The target is an OmpA-like domain-containing protein from Rhodospirillales.

Target sequence: MRVPFEPNQSALPTASTAGLDALIARLRKDDSLRVQLLAYADGDEDNANKARRLSLSRALAVRAYLIDKQIQSTRMDVRALGNRTKESPKDRVDVVLVSR

Starting minibinder sequence: SLKAELVALLRAVQAVAGKPGQERAAHERLQKAQDFVRRYGRLISRSIIQDVNTLAIFYEPEPGQDPDEIELTPQMRKNIRRTARQALALAQQ

A model of the two together, with the target as the first chain:
Amino acid sequence: MRVPFEPNQSALPTASTAGLDALIARLRKDDSLRVQLLAYADGDEDNANKARRLSLSRALAVRAYLIDKQIQSTRMDVRALGNRTKESPKDRVDVVLVSR
Amino acid sequence: SLKAELVALLRAVQAVAGKPGQERAAHERLQKAQDFVRRYGRLISRSIIQDVNTLAIFYEPEPGQDPDEIELTPQMRKNIRRTARQALALAQQ
Repeated sequence: MRVPFEPNQSALPTASTAGLDALIARLRKDDSLRVQLLAYADGDEDNANKARRLSLSRALAVRAYLIDKQIQSTRMDVRALGNRTKESPKDRVDVVLVSR
Repeated sequence: SLKAELVALLRAVQAVAGKPGQERAAHERLQKAQDFVRRYGRLISRSIIQDVNTLAIFYEPEPGQDPDEIELTPQMRKNIRRTARQALALAQQ
């Protein structure tokens, strides 16, 4: 699942909450599932840490939503990847279900 | 005890995390917390290690940059405070 973000923003878009709620329902049904939050931000190579901080803030916004829905943070992996993506949109968080 | 040391380090981080003007202190305390979780990582929850490393990303200066020059947005500061509280709560369990 991909969560797109507006440029230079890390606020969780309301349009993504329906898809996140479906993913949360799957996590509730199956305790063996974990979630990876792979976060990206558009930026050039000269500002890699700035892009990484923005991507991290986006991952944490998605994480906060899941925590508010009572998913344990111990089931989540956060990866702030900054501008290290060739896929579009560059301003996004990929939410990936994985097995333990 | 290992738990008491981890709790003390995370309390020290929480005391400065997200606060304007405390970027150098946060950087230094997070370096100590990172060293600790690196040394004792097999005995520490993956979630705590992830939270420490997450916080450290916000406070890593660019090469040659003074830590006092790190700029954090209000939203980043909010996320930092939430993450620091969460790491401490997990360590206290």

Every structure and every change in binding described here comes from a computer prediction, and none has been measured.

## Trial 1: positions 51 and 62

With serine in place of the binder's Asp51 and phenylalanine in place of Glu62, computed binding goes down sharply. Originally, Asp51 forms a salt bridge with target Arg63, and Glu62 hydrogen-bonds to target Asn49. The mutant cannot be placed reliably on the target, so its contacts are unknown, and either mutation could be responsible. The starting design remains the current lead.

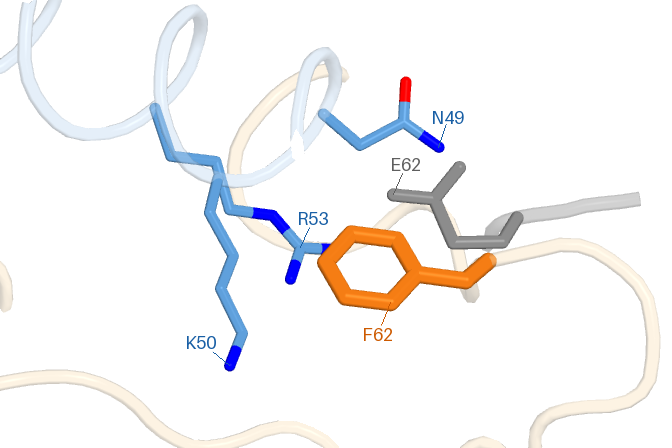
Phenylalanine (orange) in place of Glu62 (gray), with target Asn49, Lys50 and Arg53 in blue. Throughout, dashed lines are the polar contacts of just the one model drawn; the discussion ignores those that don't recur across predictions.

## Trial 2: positions 50 and 58

Isoleucine in place of Gln50, together with glutamine in place of Phe58, is predicted to bind far worse. Gln50 normally hydrogen-bonds to the backbone of target strand residues Met76 and Val78, while Phe58 rests against the target helix at Arg53, Leu56 and Leu60. No dependable arrangement emerges for the mutant, but both swaps look mismatched: isoleucine's side chain cannot hydrogen-bond, and glutamine is a poor partner for leucines.

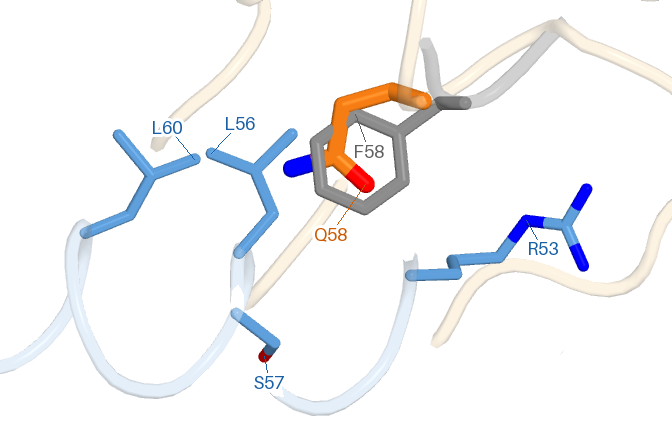
Glutamine in place of Phe58, beside target Arg53, Leu56, Ser57 and Leu60.

## Trial 3: positions 66 and 86

Glutamate in place of Asp66 and tyrosine in place of Gln86 come out ahead in the prediction, and both enter the current lead. Position 66, in a binder loop, has no lasting target contact either way. On the binder's fourth helix, Gln86 only grazes the target, whereas tyrosine settles against target Ile67.

Elsewhere, binder Ile57 gains a backbone hydrogen bond to target Arg53, and binder Gln50 loses its packing against the target strand. Covering a hydrophobic side chain may help, though the tyrosine is not tested alone.

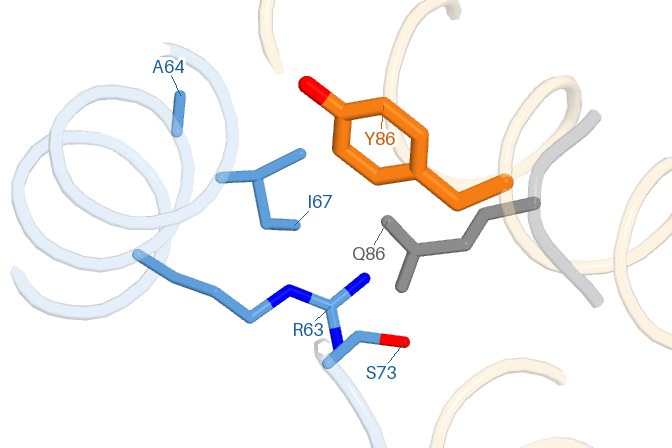
Tyrosine in place of Gln86, near target Arg63, Ala64, Ile67 and Ser73.

## Trial 4: position 54

With serine in place of Thr54, predicted affinity increases, and the mutation is carried forward. From the binder's third helix, threonine touches target Leu56 and Leu60; serine, a methyl group smaller, keeps only Leu56. Losing a contact does not explain a gain, but perhaps the smaller residue lets the helices fit together more comfortably.

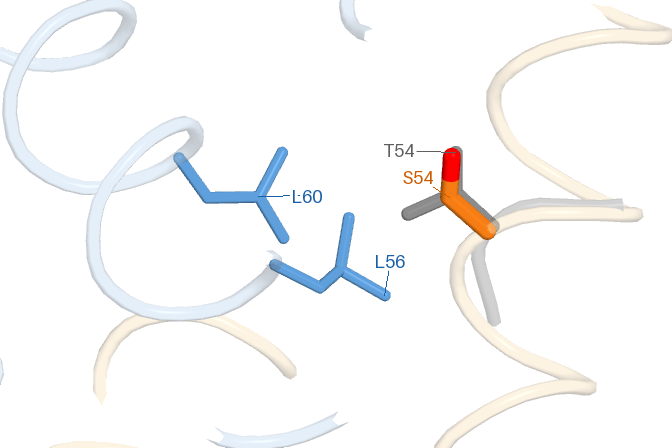
Serine in place of Thr54, with target Leu56 and Leu60.

## Trial 5: position 60

Glutamine in place of Glu60 leaves computed binding about the same, so the current lead stands. Both versions of this binder loop residue hydrogen-bond to target Arg53 through their backbone, which probably explains why the side chain's charge matters so little.

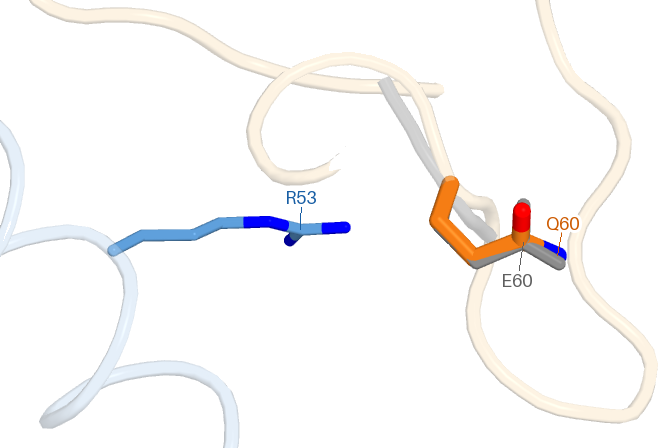
Glutamine in place of Glu60, next to target Arg53.

## Trial 6: positions 79 and 83

Threonine in place of Asn79 plus methionine in place of Thr83 is predicted to destabilize the complex severely. Asn79 hydrogen-bonds to the side chain and backbone of target Ser57. Threonine loses those bonds while still touching target Leu60, which the new methionine also leans on. The binder loop shifts its bonding around target Asn49 as well. Added packing may be poor compensation for the Ser57 bonds, although the mutations cannot be judged separately.

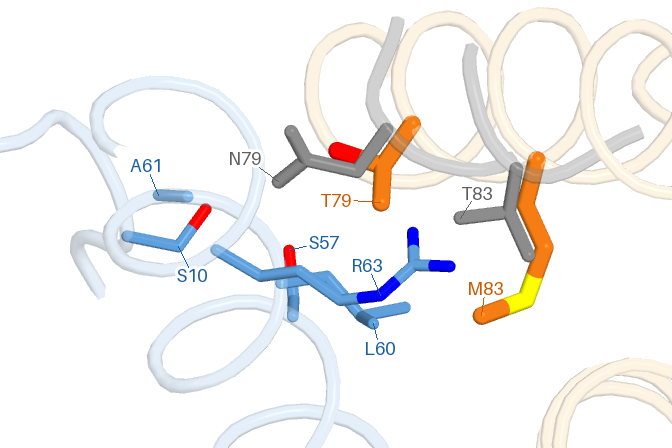
Threonine in place of Asn79 and methionine in place of Thr83, around target Ser57, Leu60 and Arg63.

## Trial 7: positions 58 and 86

Glutamine in place of Phe58, now with methionine in place of Tyr86, comes out far behind in the prediction. Methionine preserves the contact with target Ile67. Glutamine, however, packs only against target Leu56, where the ring also covered Arg53, Ser57 and Leu60. Binder Asn79 also loses its bond to the target backbone. Both trials that remove Phe58 fare badly, suggesting that the ring matters, though neither isolates it.

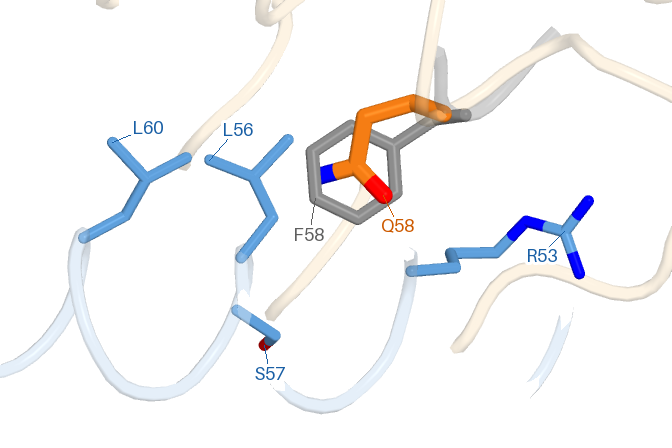
Glutamine in place of Phe58, shown with target Arg53, Leu56, Ser57 and Leu60.

## Trial 8: positions 62 and 82

With alanine in place of Glu62 and valine in place of Arg82, predicted affinity hardly moves, and neither is kept. Alanine gives up the hydrogen bond to target Asn49, and valine loses arginine's contact with target Ala64. Both interactions appear dispensable here, a reminder that a visible contact need not contribute much.

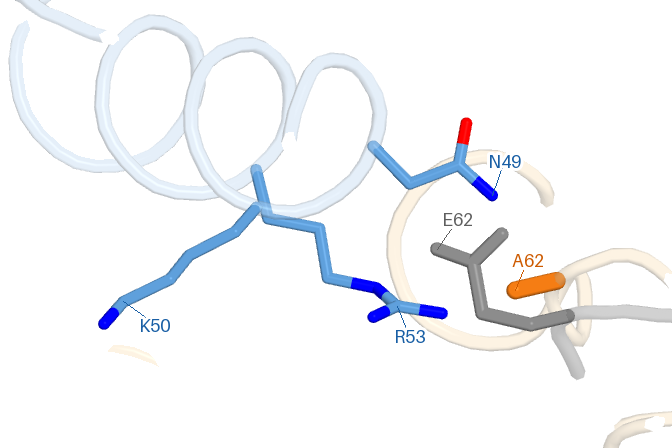
Alanine in place of Glu62, near target Asn49, Lys50 and Arg53.

## Trial 9: position 57

Lysine in place of Ile57 ties with the current lead in the prediction and is not adopted. Packing against target Arg52 and Leu56 disappears, while the backbone hydrogen bond to target Arg53 survives. Meanwhile, binder Gln75 and Tyr86 gain hydrogen bonds to target Gln9 and Asp68, respectively. Either these offset the loss or the isoleucine side chain contributes little.

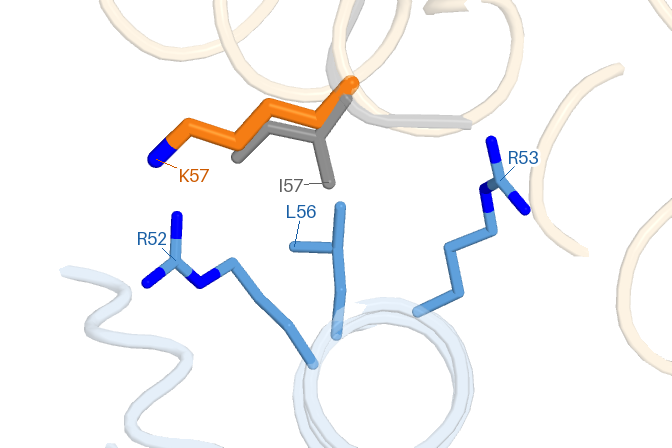
Lysine in place of Ile57, alongside target Arg52, Arg53 and Leu56.

## Trial 10: position 75

Valine in place of Gln75 is predicted to bind worse. In the current lead, this glutamine lies against target Ala11; valine meets target Ser10 instead. Binder Arg46 also ends up near the similarly positive target Arg34. That repulsion could contribute, as could valine's weaker preference for helices, but the contacts offer no clear explanation.

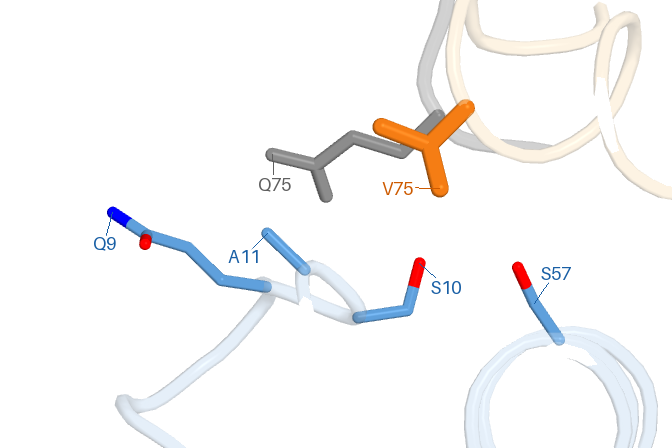
Valine in place of Gln75, with target Gln9, Ser10 and Ala11.

## Trial 11: position 51

With leucine in place of Asp51, predicted affinity decreases steeply. The salt bridge to target Arg63 is gone, and leucine scarcely reaches that residue. Next door, binder Gln50 loses its hydrogen bond to target Val78, and the binder loop rearranges its contacts too. Because this is a lone mutation, it is good evidence that the aspartate matters, probably as a charged anchor that also positions its neighbors. Its loss could account for trial 1 as well.

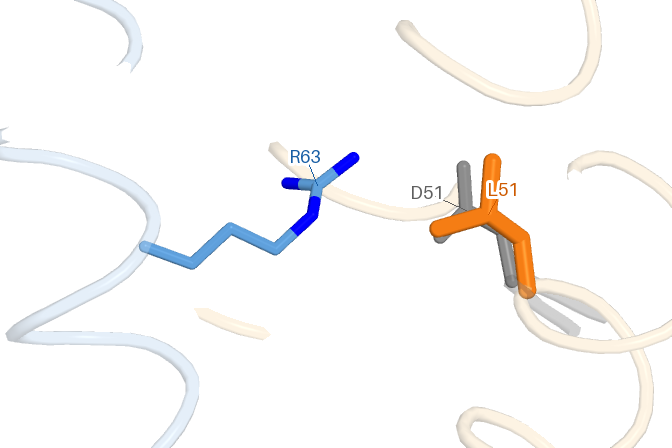
Leucine in place of Asp51, opposite target Arg63.

## Trial 12: positions 47 and 61

Asparagine in place of Ser47 and tryptophan in place of Pro61 send computed binding down. Asparagine keeps serine's contact with target Thr74 and adds a hydrogen bond to the backbone of target Ser73. Tryptophan, like proline, only skims the target, and binder Ile57 loses its backbone bond to target Arg53. Removing proline may loosen the loop, but the cause is unresolved.

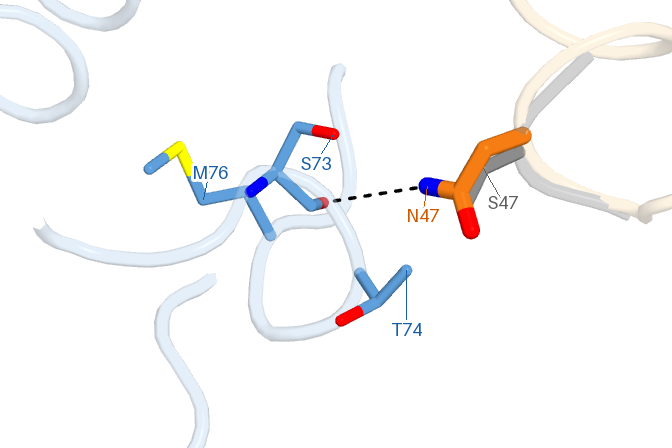
Asparagine in place of Ser47, beside target Ser73, Thr74 and Met76.

## Trial 13: position 82

Lysine in place of Arg82 makes no appreciable difference to predicted affinity, so arginine stays. Lysine retains the positive charge but largely loses touch with target Ala64. As in trial 8, that contact seems to count for little.

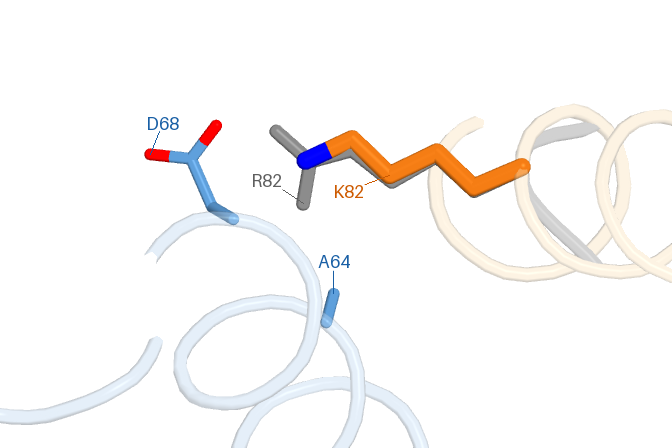
Lysine in place of Arg82, near target Ala64 and Asp68.

## Trial 14: positions 57 and 76

Glutamate in place of Ile57, paired with alanine in place of the binder's Met76, is predicted to destabilize the complex. Glutamate keeps isoleucine's contacts and adds a salt bridge to target Arg52, while binder Glu62 pairs with target Arg53. Alanine, though, loses methionine's packing against target Arg53 and Leu54, and binder Phe58 slips off that arginine too. The lost packing plausibly outweighs the new charge pairs, which often yield little when exposed to water.

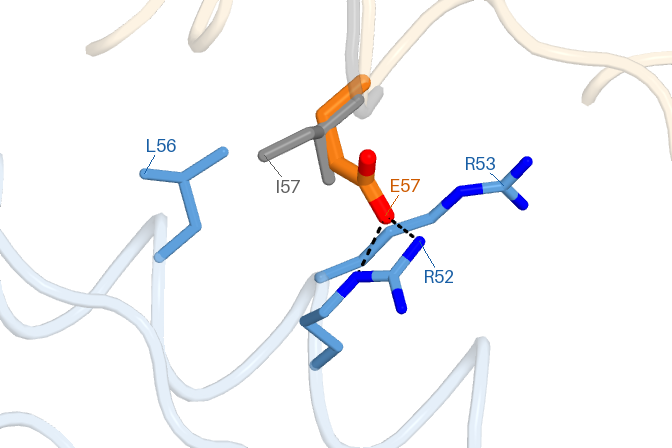
Glutamate in place of Ile57, with target Arg52, Arg53 and Leu56.

## Trial 15: positions 54 and 90

The variant with lysine in place of Ser54 and isoleucine in place of Leu90 comes out behind in the prediction. Lysine still touches target Leu56 and extends to Val78, but brings its positive charge close to target Arg63. Binder Gln50 also loses its hydrogen bond to target Val78. Position 90 makes only glancing contact either way, so crowding and repulsion at position 54 are the likelier causes.

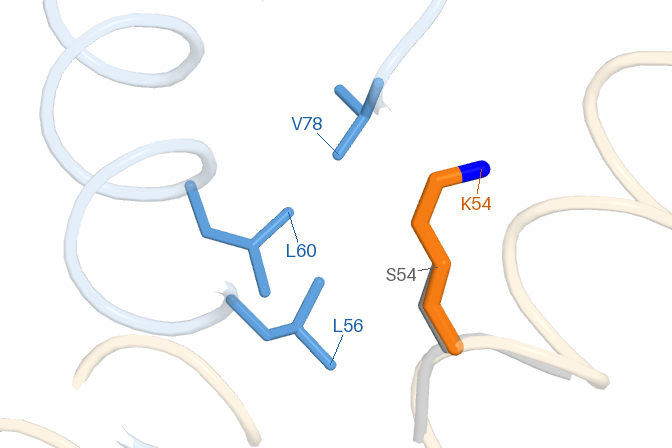
Lysine in place of Ser54, among target Leu56, Leu60 and Val78.

## Trial 16: positions 46 and 86

With proline in place of Arg46 and leucine in place of Tyr86, computed binding goes up, and both join the current lead. Neither residue at position 46 holds a steady target contact, and leucine merely brushes target Arg63 and Ile67, so tyrosine's packing appears unnecessary. The binder loop from Glu60 to Glu62 gains backbone-mediated hydrogen bonds with target Asn49, while the earlier bonds from binder Ile57 and Glu62 lapse.

Similar loop changes appear in losing variants, so they are not a sufficient explanation. Removing Arg46 may avoid its occasional approach to target Arg34, but neither mutation can take sole credit.

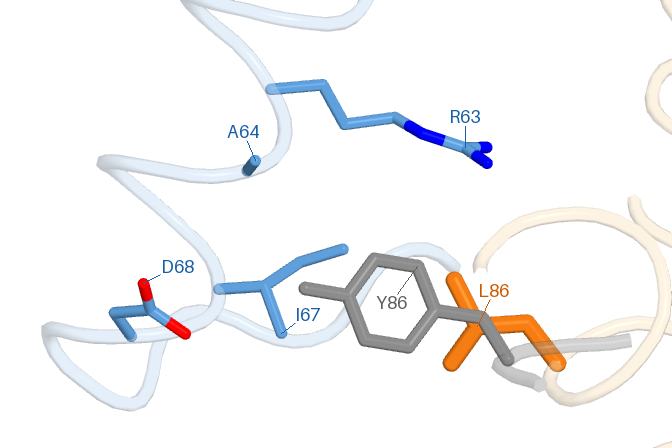
Leucine in place of Tyr86, near target Arg63, Ala64, Ile67 and Asp68.

## Trial 17: positions 50 and 82

Histidine in place of Gln50 with tyrosine in place of Arg82 is predicted to bind worse. Histidine keeps the hydrogen bond to the target backbone at Val78 but loses that to target Met76. Tyrosine trades the salt bridge that Arg82 now makes with target Asp68 for packing against target Ile67. Since position 82 has tolerated other mutations, incomplete bonding to the strand is the stronger suspect.

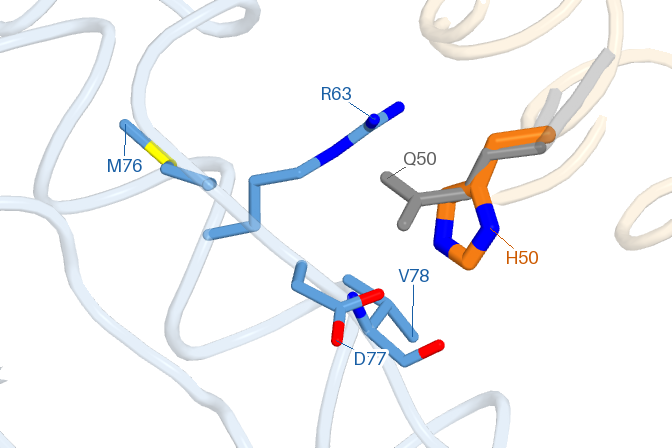
Histidine in place of Gln50, beside target Met76, Asp77 and Val78.

## Trial 18: positions 57 and 82

Alanine in place of Ile57 and phenylalanine in place of Arg82 leave computed binding essentially level, and the current lead is unchanged. Alanine surrenders most of the packing against target Arg52, Arg53 and Leu56. Phenylalanine contacts target Ile67 instead of Ala64 and Asp68. The effects could cancel, but earlier trials also suggest that both positions are forgiving.

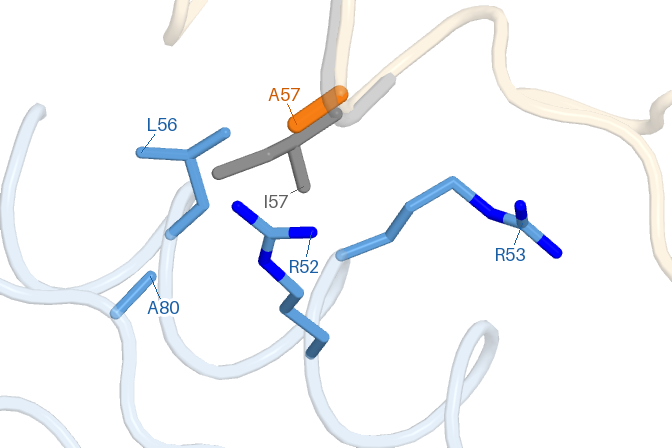
Alanine in place of Ile57, with target Arg52, Arg53, Leu56 and Ala80.

## Trial 19: positions 50 and 90

With lysine in place of Gln50 and glutamine in place of Leu90, predicted affinity decreases. Lysine forms a salt bridge with target Asp77 but abandons the backbone of target Met76 and Val78. Target Thr74 also loses its close packing with binder positions 47 and 90. Either loss could matter, and the new charge pair apparently fails to compensate.

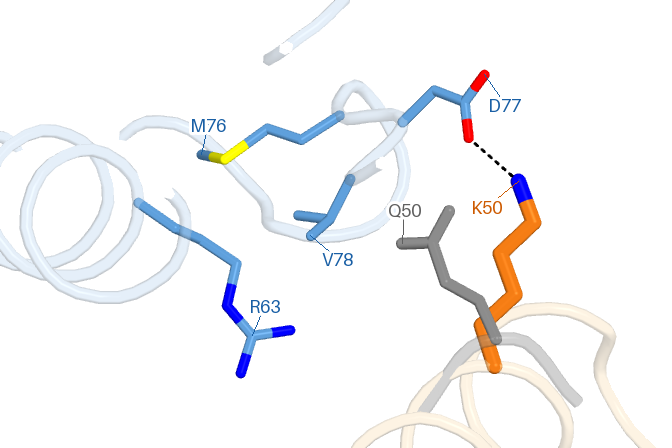
Lysine in place of Gln50, near target Arg63, Met76, Asp77 and Val78.

## The final design

The best design is the one from trial 16: SLKAELVALLRAVQAVAGKPGQERAAHERLQKAQDFVRRYGRLISPSIIQDVNSLAIFYEPEPGQEPDEIELTPQMRKNIRRTARLALALAQQ

It carries proline in place of Arg46, serine in place of Thr54, glutamate in place of Asp66 and leucine in place of Gln86. It is predicted to bind far better than the starting design, and its interface is modelled with confidence.

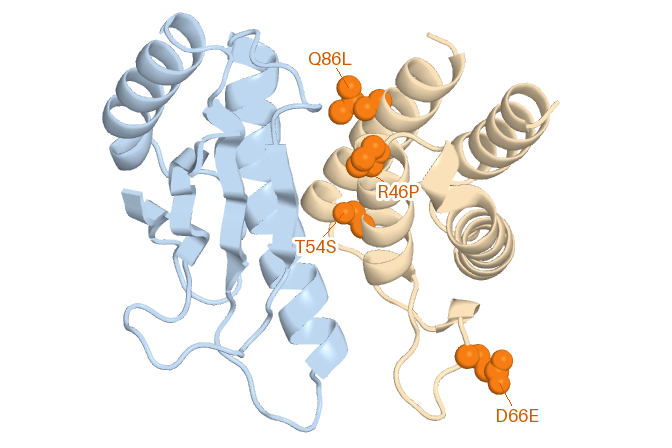
The final complex, with the target in pale blue, the binder in pale orange and the mutated side chains as orange spheres.

## What this target wants from a binder

The predictions favor a binder whose third and fourth helices combine precise polar contacts with hydrophobic packing. The clearest preferences, each backed by a lone mutation, are for an acidic residue at position 51, facing target Arg63, and a small serine at 54, against target Leu56. Glutamine also beats valine at binder position 75, for less obvious reasons.

Paired mutations point more tentatively to glutamine at 50, bonding to the target backbone at Met76 and Val78, and an aromatic ring at 58, covering target Leu56 and Leu60. They also support a long hydrophobic side chain at binder position 76, against target Arg53 and Leu54, and asparagine at 79, bonding to target Ser57. Binder positions 57, 60 and 82 appear to leave room for variation, as does 62 when trimmed to alanine.

The predictions discourage a long, positive side chain near target Arg63, a polar replacement for the binder's Phe58, and giving up established packing or backbone hydrogen bonds for a new salt bridge. Extra contacts alone are a poor guide here: several variants gain them and still come out behind in the prediction.